Designing a minibinder against a peptidase S9 protein

The target is a peptidase S9 prolyl oligopeptidase catalytic domain-containing protein from leotiomyceta.

Target sequence: MLSNNIYVSILCLATGTAAAALDAYNVDPNYVSVSGLSSGGFMAAQLAIAHSDTFSTGFGVFAGGPFDCARAQTYTTCMNNMKPSITAPTANMKSWSGNKIADVSNLKDRKVYMQVGSVDTTVGPSVMEQLRQQLSKFVNESNTAYITTQGAAHTFPTDFDGSGNSPCSMALSPYVSNCGYDGAGAVLKWIYGSLNARNPGPSTGQFISFEQQSSYGAAGMDTTGYLYVPTSCVDGSTVCKLHVALHGCLQSHDKVGTKFIDNTGYNKWADTNNIIILFPQAVTDNSLHTIWGGMLLPNTNACWDWVGWYGQDADQKGGVQIAAIVNQVKQIISGYQSKK

Starting binder sequence: DDEKEFLDHVKYEGGLEGKSDEEVKEIINDFLDKYGKTFDEFLDFYLNDDDVDDQDGLFALLYKFMKKQPNPPSIEDMQKTIDEIKKKYGIYTV

Co-folded model of the target and the binder:
Amino acid sequence: MLSNNIYVSILCLATGTAAAALDAYNVDPNYVSVSGLSSGGFMAAQLAIAHSDTFSTGFGVFAGGPFDCARAQTYTTCMNNMKPSITAPTANMKSWSGNKIADVSNLKDRKVYMQVGSVDTTVGPSVMEQLRQQLSKFVNESNTAYITTQGAAHTFPTDFDGSGNSPCSMALSPYVSNCGYDGAGAVLKWIYGSLNARNPGPSTGQFISFEQQSSYGAAGMDTTGYLYVPTSCVDGSTVCKLHVALHGCLQSHDKVGTKFIDNTGYNKWADTNNIIILFPQAVTDNSLHTIWGGMLLPNTNACWDWVGWYGQDADQKGGVQIAAIVNQVKQIISGYQSKK
Amino acid sequence: DDEKEFLDHVKYEGGLEGKSDEEVKEIINDFLDKYGKTFDEFLDFYLNDDDVDDQDGLFALLYKFMKKQPNPPSIEDMQKTIDEIKKKYGIYTV
Repeated sequence: MLSNNIYVSILCLATGTAAAALDAYNVDPNYVSVSGLSSGGFMAAQLAIAHSDTFSTGFGVFAGGPFDCARAQTYTTCMNNMKPSITAPTANMKSWSGNKIADVSNLKDRKVYMQVGSVDTTVGPSVMEQLRQQLSKFVNESNTAYITTQGAAHTFPTDFDGSGNSPCSMALSPYVSNCGYDGAGAVLKWIYGSLNARNPGPSTGQFISFEQQSSYGAAGMDTTGYLYVPTSCVDGSTVCKLHVALHGCLQSHDKVGTKFIDNTGYNKWADTNNIIILFPQAVTDNSLHTIWGGMLLPNTNACWDWVGWYGQDADQKGGVQIAAIVNQVKQIISGYQSKK
Repeated sequence: DDEKEFLDHVKYEGGLEGKSDEEVKEIINDFLDKYGKTFDEFLDFYLNDDDVDDQDGLFALLYKFMKKQPNPPSIEDMQKTIDEIKKKYGIYTV
């Protein structure tokens, strides 16, 4: 009996949306950097401190706070424009150096960028000042930029309008705003120095989705991450740079789609400067987890782990989200072709 | 039916999935009552207004709704109210 019913193949054809395996690119390992907003700012500092040998070019923190802030004091002390203590966090950096985190002496000449809105009441200038003071014990001041954006709230600042953006003076989804200040340009120029002028027009690079699975994923991370590859970086003929850009709470793809990717302006600088942008993705996690200090808290807002949701070592080399992001970086840079 | 769809949207896009429908309505009404507005007016805005984005969270929707009202509150006043509500209900957005 021969059946010619092929309706099953139509369903398979319609569902071909699986993300690709993460690829390798011609990226110089000496030109790897990270920045992020809010929980992504806290995570950017955690990555860059724990793996200072990987993020060797520099890092940026938008609307964040001290490394290890929420371990020995409540996470709410690290928010709401409060003044968290840096005593225990700084002591931990020193005691973990060369073991649980990379050698803190690697930070001495590291490029560090910090930005906060003057009217940010979610995290706030008082919290960010404590990061600045913490880092001053490890980083030469001449390598630190500290920017307060007047009139800006808790938001990623740009100097152009984006679809769905919030007002600069309010902390609203998608937490990206035209504040008359190009945050992406500022952080990249601080880290890399002289750059070509950004692409003022439509993006010319490729958006690539990839699987955040196996060693490229962890608890609290989505199944899909994203990569922006400028045209010059596609075929390996040009040695490129890598920047990791970390969204904040409520800015994951499952919350706002691609608005953090499309509206922050990193891609405009990528297009003209041979910089690949990696956009790792956190995801909504409604399960209760024990954070540092013993409180039960869900990660409902798809935040990066700045409070110990996914392990006591969440801000160390062994932290599962840190390890996953570093593994993504290592895969991307494994295609490096040093010119002779 | 429309109310349930709206509350499900607000929970998902606003990061409020851990809260009951009743608590989400409490949050909404704490804001609206301060400005003399009703839940039904806000629901009607959500269902019918062209400024509503499918990915707008609760406070973005409240902001857009209030901006359309006669004599809207200042941005500074609305942000203060949002901060008080976030603190009262344990809503973090870091």

Every structure and outcome here is a computer prediction, and none comes from a laboratory measurement.

1. What happens when the starting binder, the first baseline, takes G15N and F59L together? It ranks far worse. Its loop residue Gly15 lies lightly against the target's Leu250, Lys255, Thr300 and Asn301, while Phe59, in binder helix 4, grazes target Leu172. The variant cannot be placed reliably on the target, and this round does not separate the two swaps.

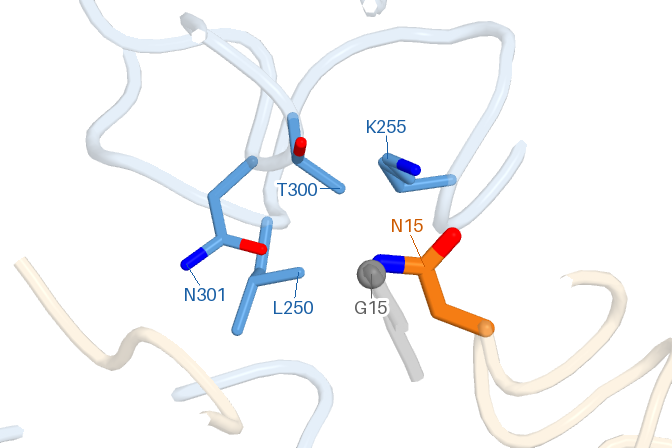
G15N is shown with target Leu250, Lys255, Thr300 and Asn301, with old side chains gray, new ones orange and target residues blue in the close-ups. Dashes in these pictures mark polar contacts in a single prediction; the text counts only contacts that most of the models share.

2. How does the binder fare with E17R and Y63F? It comes out far behind in the prediction, with no dependable binding position. In the baseline, loop residue Glu17 forms a salt bridge with target Lys255, and Tyr63 in helix 4 rests on target Pro167, Met170 and Leu172. Arginine puts like charges together, a plausible cause, but the loss of the tyrosine hydroxyl may also matter.

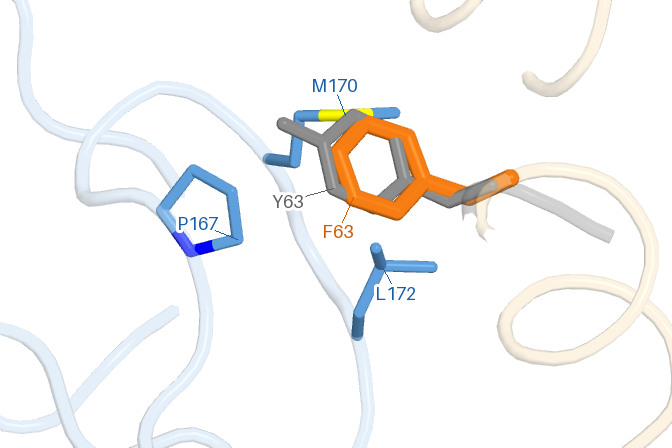
Y63F is shown with target Pro167, Met170 and Leu172.

3. What does Y12K do in binder helix 1? The design is predicted to bind more weakly. Tyr12 lies against target Asp254 and hydrogen bonds to its backbone, while its own backbone bonds to target Lys255. Lysine only brushes Lys255, so the lost hold on these residues probably explains the drop.

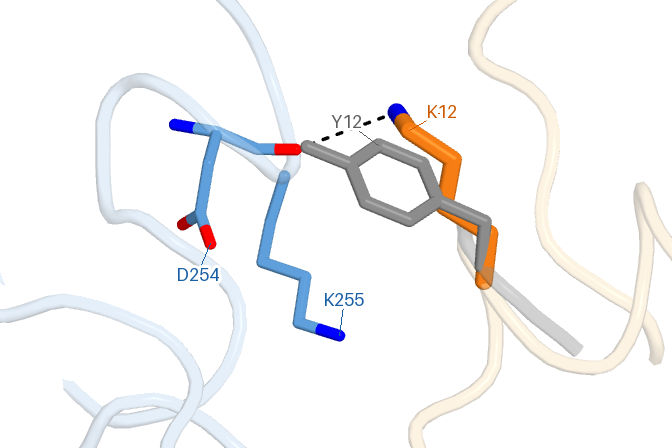
Y12K is shown with target Asp254 and Lys255.

4. What follows from G15Q alone? The variant ranks far worse. Glycine's light contact with target Leu250, Lys255, Thr300 and Asn301 gives way to an uncertain placement of the binder. The loop may lack room for a side chain, or may need a backbone shape that glycine adopts most easily.

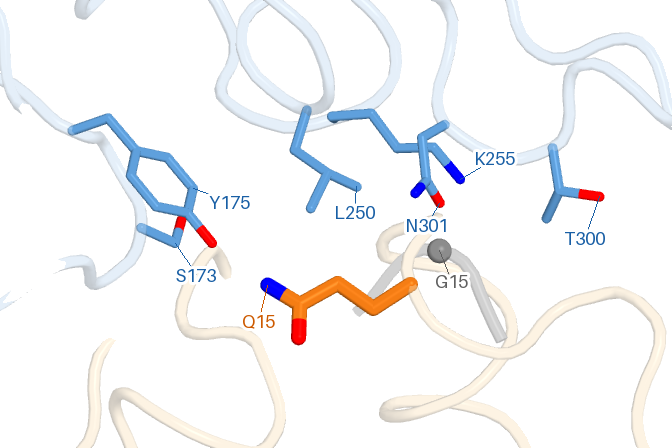
G15Q, laid onto the earlier design's pose, is shown with target Ser173, Tyr175, Leu250, Lys255, Thr300 and Asn301.

5. And what about G15A? It comes out behind in the prediction, though by less than glutamine. Alanine adds only a methyl group beside the same target residues, yet the model again cannot settle on a binding position. This suggests that even a small side chain disturbs the loop.

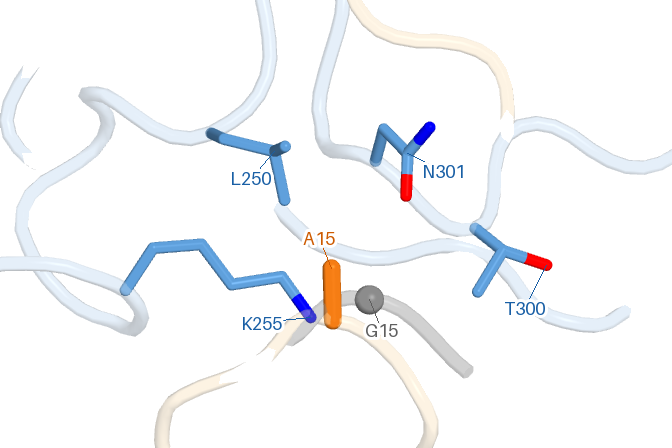
G15A is shown with target Leu250, Lys255, Thr300 and Asn301.

6. Further along that loop, what is the effect of G18L? The binder is predicted to bind much more tightly, and this becomes the baseline. Gly18 has no lasting contact with the target, whereas leucine settles against target Asn286, Pro298 and Thr300. Its nonpolar side chain probably helps by covering unused surface, including the proline ring and the threonine methyl group.

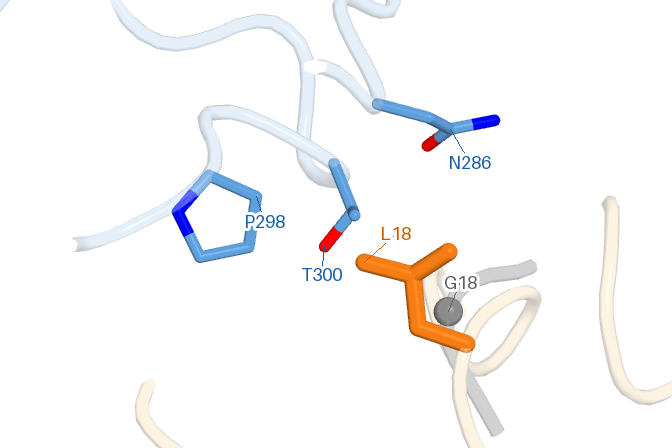
G18L is shown with target Asn286, Pro298 and Thr300.

7. Where does the pair E13K and Q55H leave the design? It ranks better, and both swaps enter the baseline. In helix 1, Glu13 only skims target Leu250 and Lys255, but Lys13 lies along Lys255 and hydrogen bonds to the backbone of target Asp254 and Lys255. Binder Tyr12 meanwhile gives up its bond to the Asp254 backbone. At loop position 55, histidine keeps glutamine's contact with target Val256 and trades a hydrogen bond to target Lys259 for packing against it. Either swap could account for the gain.

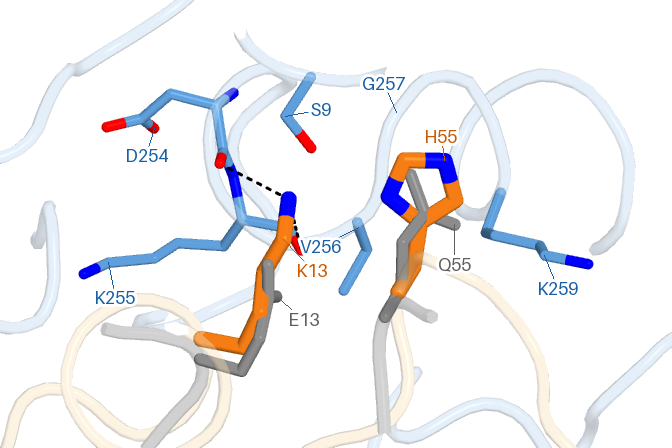
Q55H and E13K are shown with target Asp254, Lys255, Val256, Gly257 and Lys259.

8. What comes of combining E17K with Q79D? The design falls far behind in the prediction. Glu17 pairs with target Lys255 and now touches target Asn286, and Gln79 in helix 5 leans on target Met170. The variant has no trustworthy placement. As in round 2, charge reversal opposite Lys255 is a suspect, but a short, charged aspartate may also suit the methionine poorly.

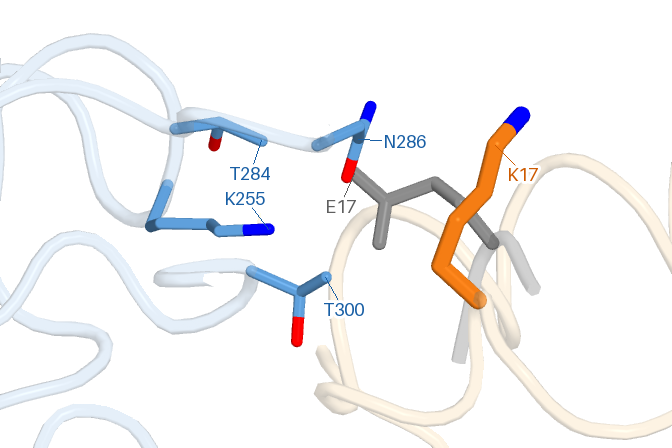
E17K is shown with target Lys255, Thr284, Asn286 and Thr300.

9. How do G15H and Q79F perform together? They rank far worse. In this baseline the Gly15 backbone hydrogen bonds to target Thr300 and Gln79 meets target Met170, but with both rings introduced the binder's position is unresolved. Since other swaps of Gly15 do harm unaided, this round says little about phenylalanine at 79.

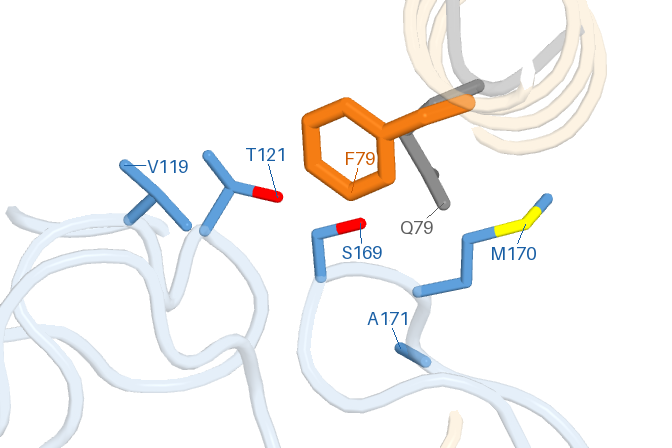
Q79F is shown with target Val119, Thr121, Ser169, Met170 and Ala171.

10. What do E5F and G14K do to helix 1 and its contacts? Predicted binding is weaker. Position 5 forms no persistent contact either way, and position 14 stays marginal, shifting from target Leu250 and Asn301 to Leu250 and Lys255. Binder Leu18 gains contact with target Asn286, but Tyr12 loses its hold on target Asp254 and Lys255. The cost may therefore be indirect, and cannot be assigned to one swap.

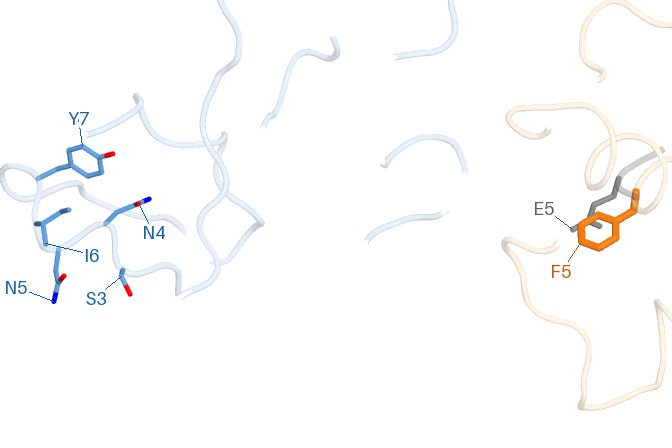
E5F is shown with target Ser3, Asn4, Asn5, Ile6 and Tyr7.

11. What results from G15L with V94Q? The variant is predicted to bind far more weakly. Leu15 touches target Leu250 but lacks glycine's backbone bond to target Thr300. The binder's terminal Val94 nestles among target Met79, Thr122, Val123 and Trp306, whereas glutamine hydrogen bonds to target Asn301 and Trp306 and lies against Trp309. Binder Tyr92 loses target Met79 and Asn301, and Thr93 moves from Leu250 to Thr122 and Cys249. A polar side chain may suit valine's largely nonpolar pocket badly, though the Gly15 swap could be enough by itself.

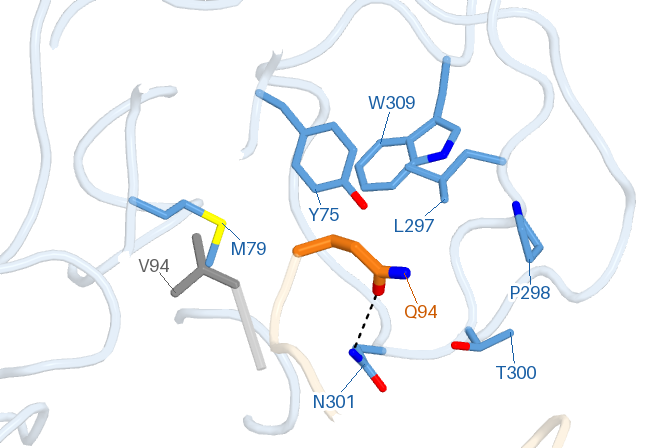
V94Q is shown with target Tyr75, Met79, Leu297, Pro298, Thr300, Asn301 and Trp309.

12. Do E5R and K86R change anything? The ranking stays about the same, and neither is kept. Position 5 still has no stable partner on the target. In helix 5, Arg86 hydrogen bonds to the backbone of target Ala171, which lysine only grazes, so an added hydrogen bond need not improve a prediction.

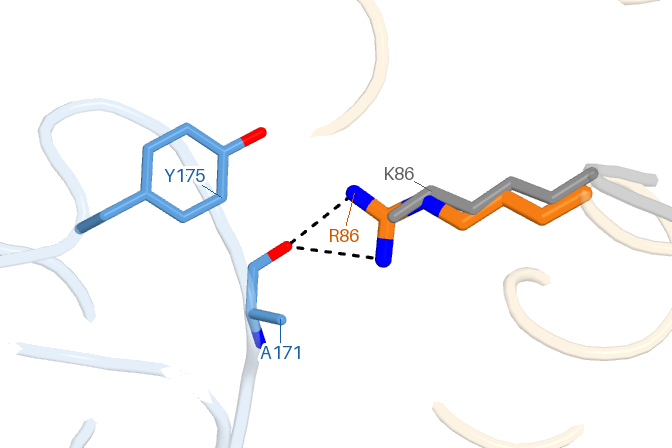
K86R is shown with target Ala171 and Tyr175.

13. How does Y12K fare on the present baseline, alongside E5Y? The pair comes out about level and is not carried forward. Tyr5 finds no lasting contact. Lys12 loses tyrosine's hydrogen bond and packing with target Asp254 but, unlike in round 3, keeps the backbone bond to target Lys255. Target Asn286 gains contact with binder Leu18 and loses it with Glu17. Perhaps Lys13 now secures this stretch and makes the tyrosine dispensable.

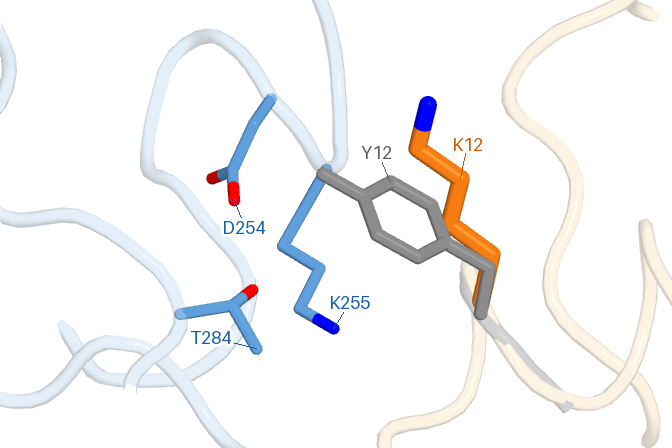
Y12K is shown with target Asp254, Lys255 and Thr284.

14. What about E76K, in helix 5? Predicted binding is essentially unchanged, and the baseline stands. Neither side chain holds on to the target, which probably explains why reversing the charge matters so little. Neighboring Ile75 loses contact with target Pro167 at no evident cost.

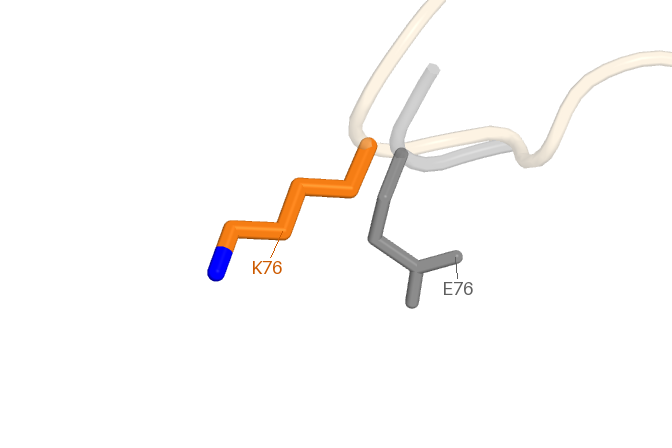
E76K is shown with no target residue close enough to be drawn.

15. What happens with Y12E and I75E? The design comes out ahead in the prediction and becomes the baseline. Glu12 gives up tyrosine's contacts with target Asp254 but keeps the backbone bond to target Lys255. In helix 5, Glu75 lies against target Pro167 and Met170 as isoleucine does, and adds a hydrogen bond to target Ser169. Binder Leu18 gains contact with target Asn286, while Lys13 loses its bond to the Lys255 backbone. Glutamate's carbon stem and polar tip plausibly suit the mixed surface facing position 75, but neither swap is tested alone.

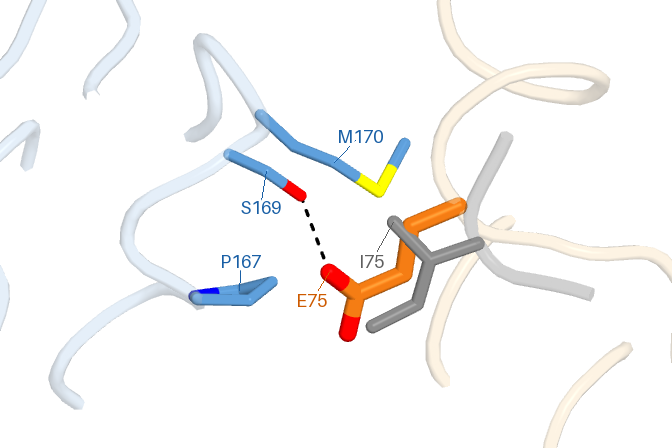
I75E is shown with target Pro167, Ser169 and Met170.

16. How does the binder respond to G15S and H55S? It ranks worse. Ser15 hydrogen bonds to target Lys255 and the Thr300 backbone, where glycine bonds to Thr300 through its own backbone. His55 spans target Val256, Gly257 and Lys259, but the smaller serine reaches only Val256. Binder Lys13, Glu17 and Tyr92 also lose packing, although Tyr92 and Val94 find new partners. A disturbed loop, less coverage at 55, or both could be responsible.

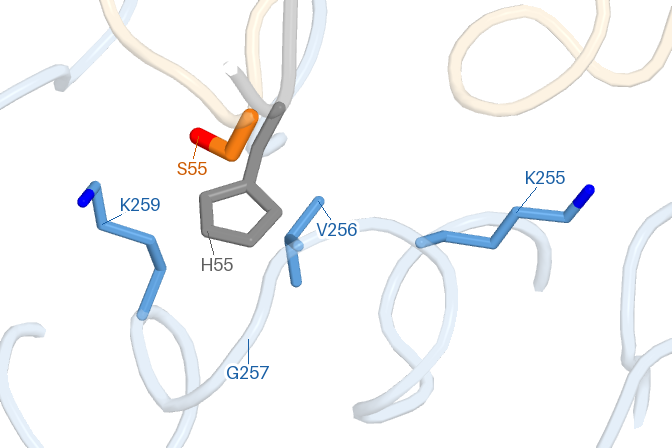
H55S is shown with target Lys255, Val256, Gly257 and Lys259.

17. What is the effect of G14P with T93D? Predicted binding is much weaker. Like glycine, Pro14 only brushes target Leu250 and Asn301, but binder Glu12 and Lys13 lose their grip on target Asp254 and Lys255, possibly because proline distorts helix 1. In the binder's tail, Thr93 sits against target Leu250, whereas aspartate makes only glancing contacts there, as might be expected of a charge beside a leucine. Either swap may contribute.

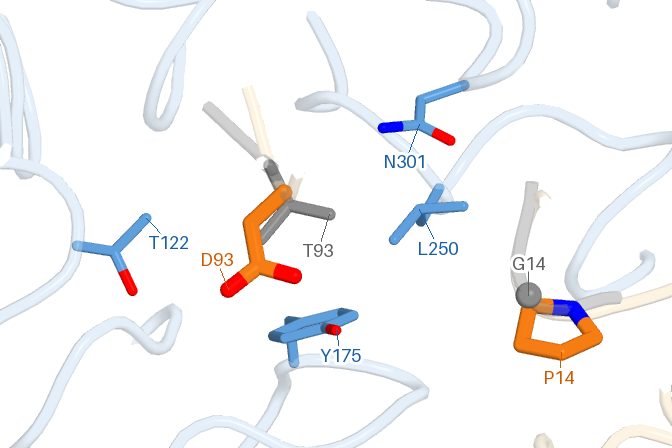
T93D and G14P are shown with target Thr122, Tyr175, Leu250 and Asn301.

The best design is the baseline from round 15, carrying Y12E, E13K, G18L, Q55H and I75E. It ranks far better than the start, and its interface is predicted with confidence.

Final binder sequence: DDEKEFLDHVKEKGGLELKSDEEVKEIINDFLDKYGKTFDEFLDFYLNDDDVDDHDGLFALLYKFMKKQPNPPSEEDMQKTIDEIKKKYGIYTV

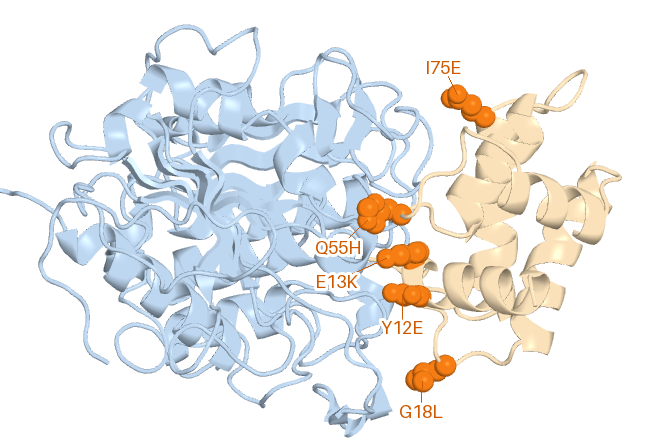
The whole final complex is shown with the target pale blue, the binder pale orange and the side chains that differ from the start as orange spheres.

What does this target want from a binder? The predictions most clearly favor leucine at binder position 18, covering target Asn286, Pro298 and Thr300, and glycine at 15, with its backbone bonded to Thr300. Around target Asp254 and Lys255, they favor Lys13, an acidic Glu17 and a backbone bond from position 12, whose side chain seems to matter less in the later designs. Nearby, His55 covers target Val256, Gly257 and Lys259, and Asp53 forms a salt bridge with Lys259.

Along the target's stretch from Pro167 to Leu172, the favored design combines nonpolar contact with hydrogen bonding, using aromatic Tyr63 and the long polar side chains of Glu75 and Gln79. Binder Asp83 and the Gly57 backbone add bonds to target Thr121 and Ser173. In the tail, Tyr92 meets target Met79 and Thr93 meets Leu250. The small, nonpolar Val94 fits among target Phe42, Met79, Val123 and Trp306, with its backbone bonded to Ser38, Ser39 and Cys249. Most of these preferences rest on paired swaps or on contacts alone.

The predictions argue against replacing binder Gly15. Less certainly, since each comes with another swap, they disfavor replacing Gly14 or Gln79, a positive charge at 17, serine at 55, phenylalanine at 63, aspartate at 93 and glutamine at 94. Swaps at 5, 76 and 86 show no predicted benefit.